# Designing a minibinder against a Bacillota nucleotidyltransferase

Target nucleotidyltransferase: MNFGLPEHILQAILKELKKRENITRAVIFGSRAANNYQYNSDIDLAVYCEGKLPSGLWVDLDEAAGIYKVDLVDMDSHLDEKLRRRIEEQGVEIYRRR

Starting binder: SKEEIKRTIRILLTALPEDFRYRRELIRLIKENGAGPESYYGRELKITEEDIDMAQKAILDLQHILAQQ

Here is the predicted structure of the unmutated complex.
Amino acid sequence: MNFGLPEHILQAILKELKKRENITRAVIFGSRAANNYQYNSDIDLAVYCEGKLPSGLWVDLDEAAGIYKVDLVDMDSHLDEKLRRRIEEQGVEIYRRR
Amino acid sequence: SKEEIKRTIRILLTALPEDFRYRRELIRLIKENGAGPESYYGRELKITEEDIDMAQKAILDLQHILAQQ
């Protein structure tokens, strides 16, 4: 499943996630996870981290995503409970450490 | 024409990375300065995002048209 993304974009995102040892898990959520996206829909990405979100992660992900914008959510921050529940219920895991 | 479509895609793909770099810089400056949406940086960000959205949609629509031929 490529969430309506070119394979090289998805792989570039995965490569950036793998570079950070403290990222334990990542999910795509929103329209791309629900298969209800436009061609130019943003990439809604949630990450789970041990400790703080890695420095520079959003910039590196946004650059890796080419022509697509990345909306990054830190699941370990203070987060609206409705959004957290939506991500946990609708999110599709793309990365898990080890 | 098919050739005009390909040329348009190339022009858009060439210009778009600079817009994304500018967008990232504006986002950083807004955070650092506590700027609101009506500030200079906020208005520049809105314009830049509109330009990116327009170019992105054009590229993807044109690529879709080419793929149907």

All structures and outcomes here are computed predictions, not measurements.

## Step 1: L13F+R23M+R24Y

In the binder's first helix, L13 grazes target I67. R23 and R24 both form salt bridges with target D62, R23 also touching K69, and R24 touching W58, V59 and E63. How does L13F+R23M+R24Y rate as a modification?

Result: Very harmful, most likely. No reliable pose emerges. Removing both positive partners of target D62 is a plausible cause, though no replacement is isolated.

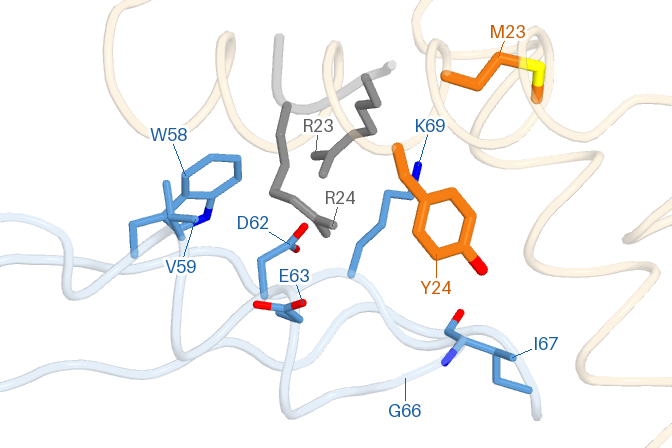
R24Y and R23M on the earlier pose, with old side chains gray, new ones orange and target residues, including W58, D62 and K69, blue. The close-ups each come from a single predicted structure, whose polar contacts are dashed; only those that persist from model to model count as bonds in the text.

## Step 2: R24M

Binder R24 pairs with target D62 and lies against W58, V59 and E63. With R24M alone, would the complex be more or less stable?

Result: Less stable, by prediction. The binder's placement becomes uncertain. Methionine is long but uncharged, suggesting that packing cannot substitute for the salt bridge.

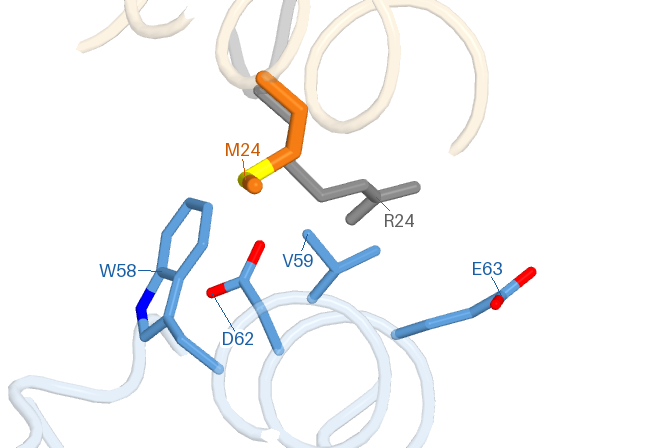
R24M on the earlier pose, beside target W58, V59, D62 and E63.

## Step 3: R24E+Q56D+L60V

Binder R24 pairs with target D62. On the second helix, Q56 hydrogen-bonds to the target's I67 backbone, and L60 rests on Y39, N40 and I67. Could R24E+Q56D+L60V weaken the interaction?

Result: Yes, it is predicted to weaken it greatly. No dependable pose remains. Target D62 and E63 may repel the new glutamate, though the other replacements could contribute.

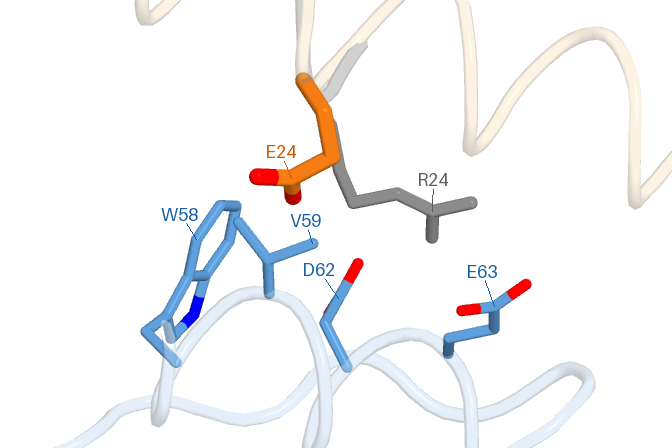
R24E on the earlier pose, beside target W58, V59, D62 and E63.

## Step 4: R24Q

Does R24Q, which puts a neutral amide in place of the arginine facing target D62 and E63, reduce affinity?

Result: Yes, it reduces predicted affinity. The pose is again unresolved. Glutamine can still hydrogen-bond, so arginine's charge or reach probably matters.

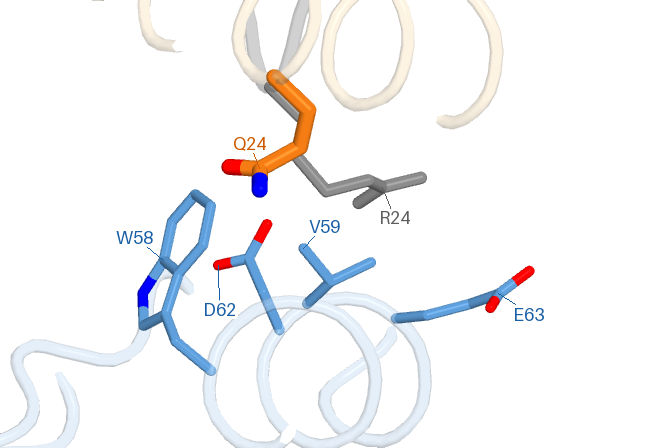
R24Q on the earlier pose, beside target W58, V59, D62 and E63.

## Step 5: D19S+F20R

In the first helix, binder D19 has no consistent contact, while F20 lies against target I67, Y68 and K69. What is the binding outcome of D19S+F20R?

Result: A large predicted improvement, making this the incumbent. The pose shifts, and R20 forms a salt bridge with target D62 and hydrogen bonds to the D62 and G66 backbones. Binder R24 gains target D60 and Q56 bonds to D62 and G66, while some packing is lost. Both replacements make the binder more positive, which may suit this acidic patch.

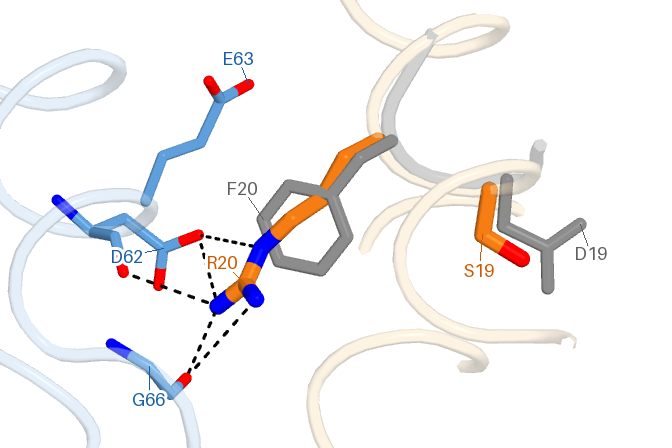
F20R and D19S near target D62, E63 and G66, with the old binder laid onto the new pose.

## Step 6: R20F+D61E+Q63V

Binder R20 bonds to target D62 and G66. In the second helix, D61 hydrogen-bonds to target Y39, and Q63 brushes I67. How does R20F+D61E+Q63V rate?

Result: Very harmful, most likely. No convincing pose is found. Lost polar contacts at binder positions 20 or 61 could be responsible, but the effects cannot be separated.

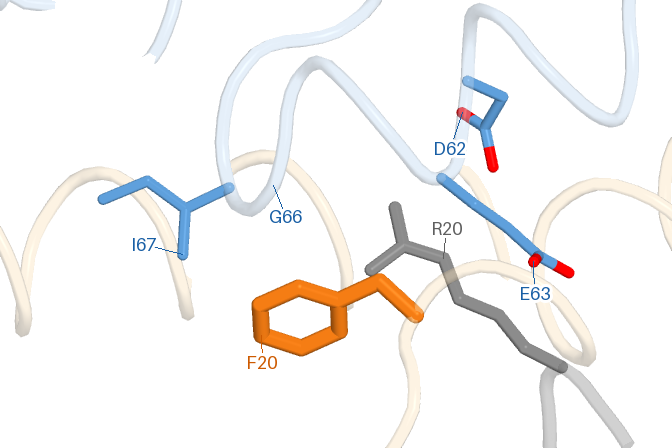
R20F on the earlier pose, near target D62, E63, G66 and I67.

## Step 7: L60W

Binder L60 nestles against target N40, I67 and Y68. Would L60W make the complex more or less stable?

Result: Much less stable, by prediction. The binder cannot be placed reliably, perhaps because tryptophan is too bulky for the space leucine fills.

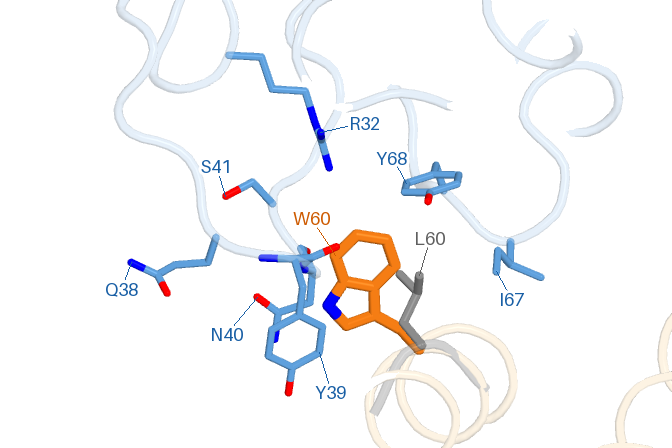
L60W on the earlier pose, near target Y39, N40, I67 and Y68.

## Step 8: R23P

Binder R23 forms salt bridges with target D62 and E63. Could R23P weaken the interaction?

Result: Yes, severe weakening is expected. There is no trustworthy pose. Proline removes the charge and, lacking a backbone amide hydrogen, probably disturbs the helix.

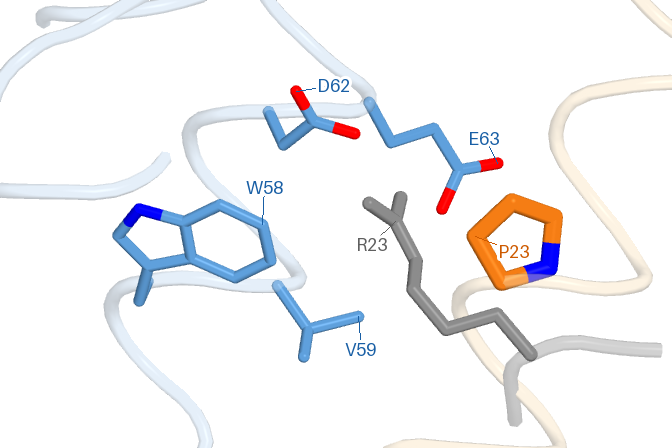
R23P near target W58, V59, D62 and E63.

## Step 9: Q56R

Binder Q56 touches target I67 and hydrogen-bonds to D62 and the G66 and Y68 backbones. Does Q56R reduce affinity?

Result: No, it raises predicted affinity and joins the incumbent. R56 lies against target I67 and K69, close to the latter's like charge, and binder D53 loses its salt bridge to K69. These contacts do not readily explain the gain.

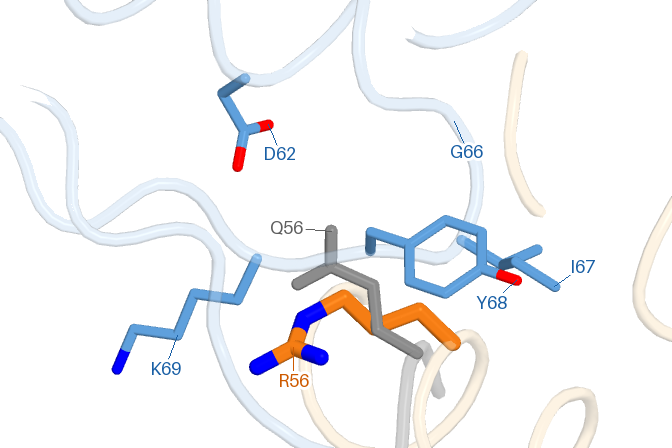
Q56R near target D62, G66, I67, Y68 and K69.

## Step 10: R24T+E49V

Binder R24 touches target V59 and pairs with D60 and E63, while second-helix E49 grazes target W58. What is the binding outcome of R24T+E49V?

Result: A predicted reduction. T24 only skims target V59 and E63, and V49 has no consistent partner. Salt bridges gained by binder R23, D53 and R56 apparently cannot make up for those of R24.

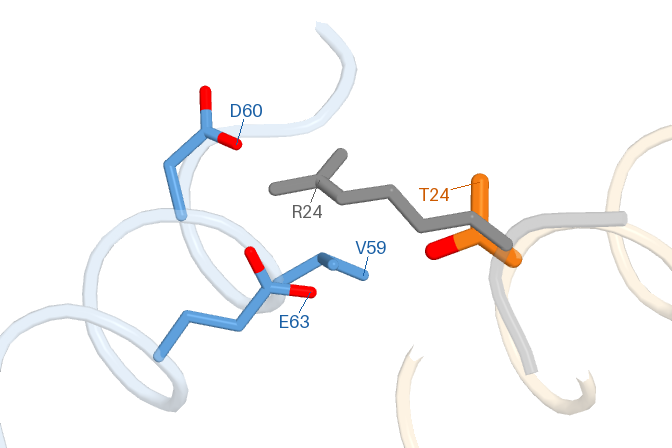
R24T near target V59, D60 and E63.

## Step 11: L60A+D61M

Binder L60 contacts target N40, I67 and Y68, and D61 hydrogen-bonds to target Y39. How does L60A+D61M rate?

Result: Harmful, most likely. A60 reaches only target Y39, which M61 merely brushes. The lost packing and hydrogen bond probably outweigh binder R56's new bonds to target D62 and Y68.

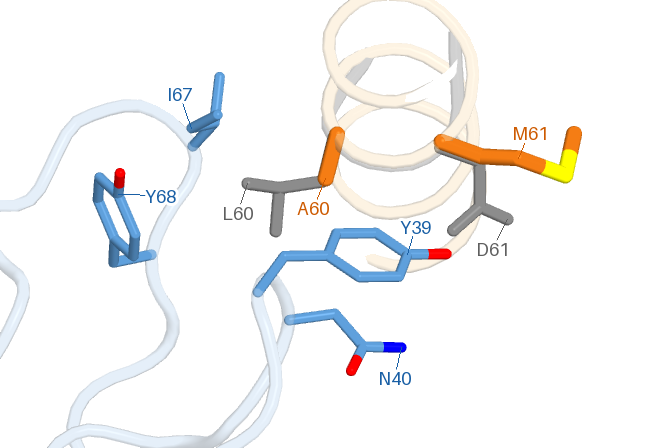
L60A and D61M near target Y39, N40, I67 and Y68.

## Step 12: E49L+R56F

Binder E49 grazes target W58, and R56 lies against target I67 and K69. With E49L+R56F, would the complex be more or less stable?

Result: Far less stable, by prediction. No clear pose emerges. Position 56 may need a flexible hydrogen-bond donor, like glutamine or arginine, although R56F is not tested alone.

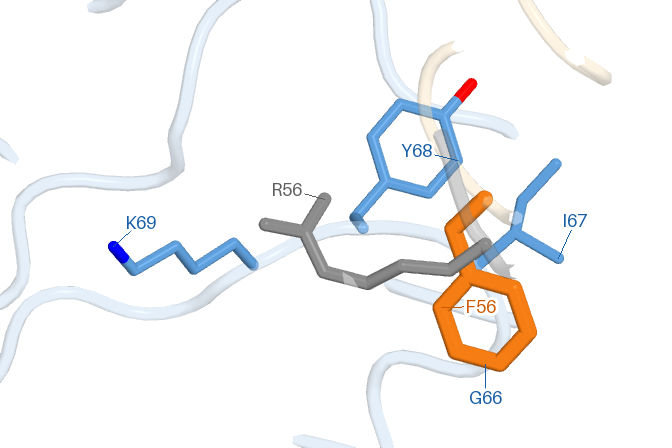
R56F near target G66, I67, Y68 and K69.

## Step 13: T8E

Binder T8, in the first helix, makes no lasting target contact. Could T8E weaken the interaction?

Result: Unlikely; it is expected to stay similar. E8 also lacks a partner, which probably explains the tolerance. The incumbent stays.

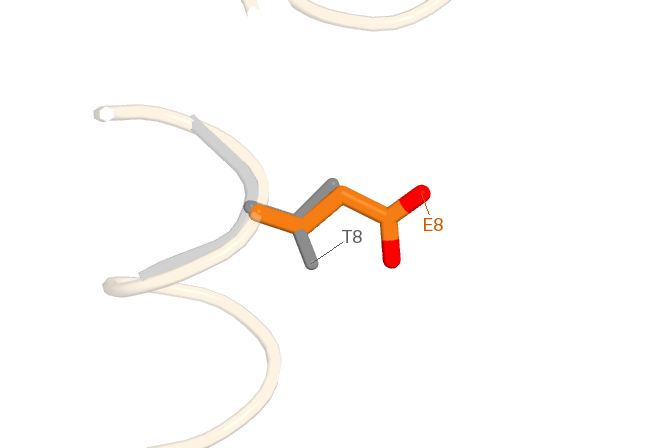
T8E, with no target residue near enough to draw.

## Step 14: R20F+Y22R+E49Q

Binder R20 bonds to target D62 and G66 and touches E63. First-helix Y22 has no regular contact, and E49 grazes target W58. Does R20F+Y22R+E49Q reduce affinity?

Result: No, it raises predicted affinity, and all three enter the incumbent. F20 rests on target E63, R22 has no steady partner, and Q49 still grazes W58. Binder L16 regains target I67, while R23 and R24 add contacts with E63. The charge changes at 22 and 49 may offset the lost arginine. Evidently R20 is dispensable here, so step 6 cannot simply be blamed on R20F.

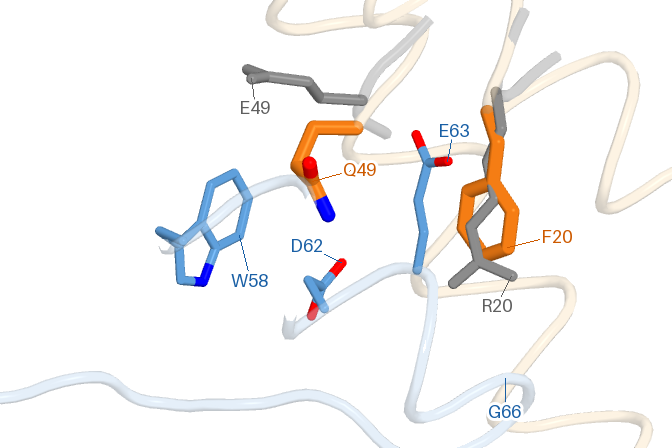
R20F and E49Q near target W58, D62, E63 and G66.

## Step 15: K31A+D51R+D61E

Binder K31, in the first helix, skims target S55. In the second, D51 has no steady partner and D61 hydrogen-bonds to target Y39. What is the binding outcome of K31A+D51R+D61E?

Result: No meaningful predicted shift, so the incumbent stays. A31 and R51 make no consistent contact, E61 only brushes target Y39, and binder R56 leaves target K69. The Y39 hydrogen bond seems nonessential in this combination.

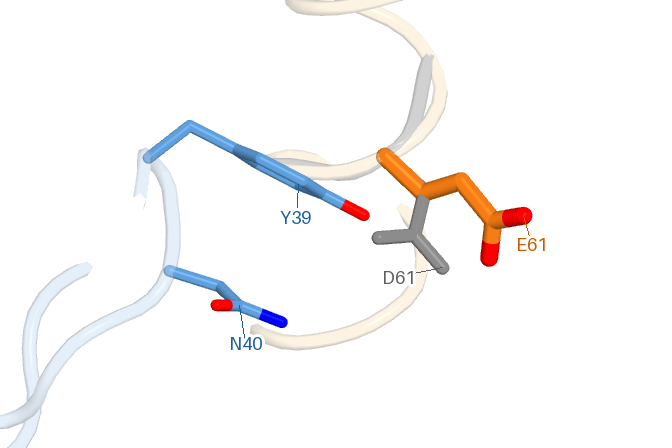
D61E near target Y39 and N40.

## Step 16: F20K+R23Y

Binder F20 rests on target E63, while R23 touches target W58 and pairs with D62 and E63. How does F20K+R23Y rate?

Result: Very harmful, most likely. K20 bonds to the target's G66 backbone and binder D53 regains K69, but Y23 keeps only the W58 contact. Binder R24 loses packing on E63, and R56 its bonds to the D62 and G66 backbones. Losing R23's salt bridges is a plausible cause, though F20K may contribute.

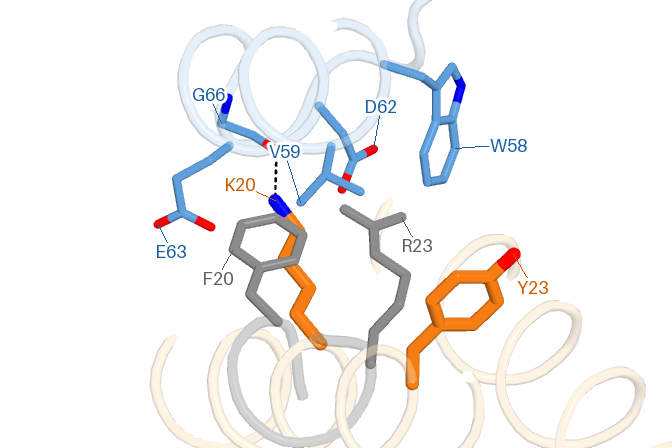
R23Y and F20K near target W58, D62, E63 and G66.

## Step 17: P17A+Q49L

Binder P17, in the first helix, has no lasting contact, and Q49 grazes target W58. Would P17A+Q49L make the complex more or less stable?

Result: About equally stable, by prediction, and the incumbent stays. A17 remains unpartnered and L49 still grazes W58, though binder R23 loses its bridge to target E63. Both replaced positions appear peripheral.

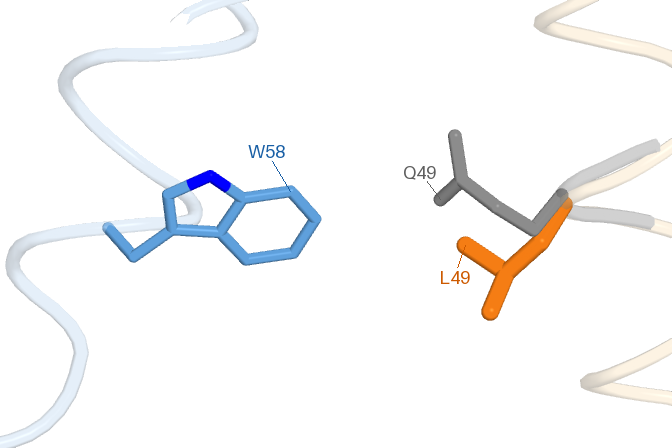
Q49L beside target W58.

## What this target wants from a binder

The best design comes from step 14. It carries D19S+Y22R+E49Q+Q56R, has a confidently modelled interface and is predicted to bind far better than the start.

Final binder: SKEEIKRTIRILLTALPESFRRRRELIRLIKENGAGPESYYGRELKITQEDIDMARKAILDLQHILAQQ

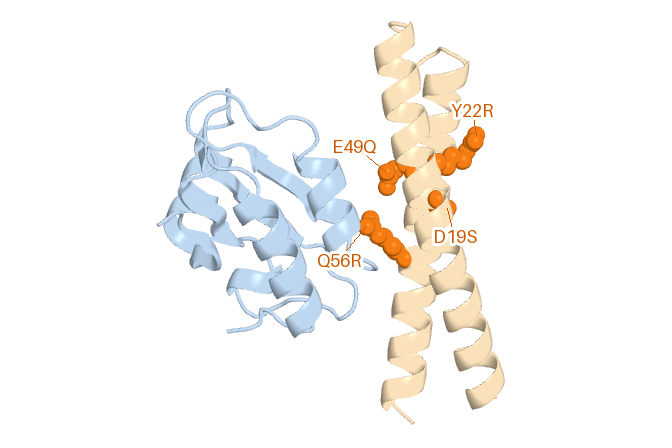
The final complex, with target pale blue, binder pale orange and side chains that differ from the start as orange spheres.

The predictions favor arginines at binder positions 23 and 24, where they pair with the target's acidic D60, D62 and E63 and lie against W58 and V59. They also favor arginine at 56, which in the final model pairs with target D62 and hydrogen-bonds to the D62, G66 and Y68 backbones.

Nonpolar packing complements these charges. Binder L16, I59 and L60 gather around target I67, with medium-sized leucine preferred at 60. Binder D61 and H64 meet target Y39, though 61 appears to tolerate glutamate. Position 20 accepts phenylalanine or arginine, depending on the surrounding sequence.

The predictions disfavor neutral replacements at 24, proline at 23 and tryptophan at 60. With less certainty, since they come only in combinations, they also disfavor acids at 24 or 56, other uncharged residues at 23, phenylalanine at 56 and smaller side chains at 60.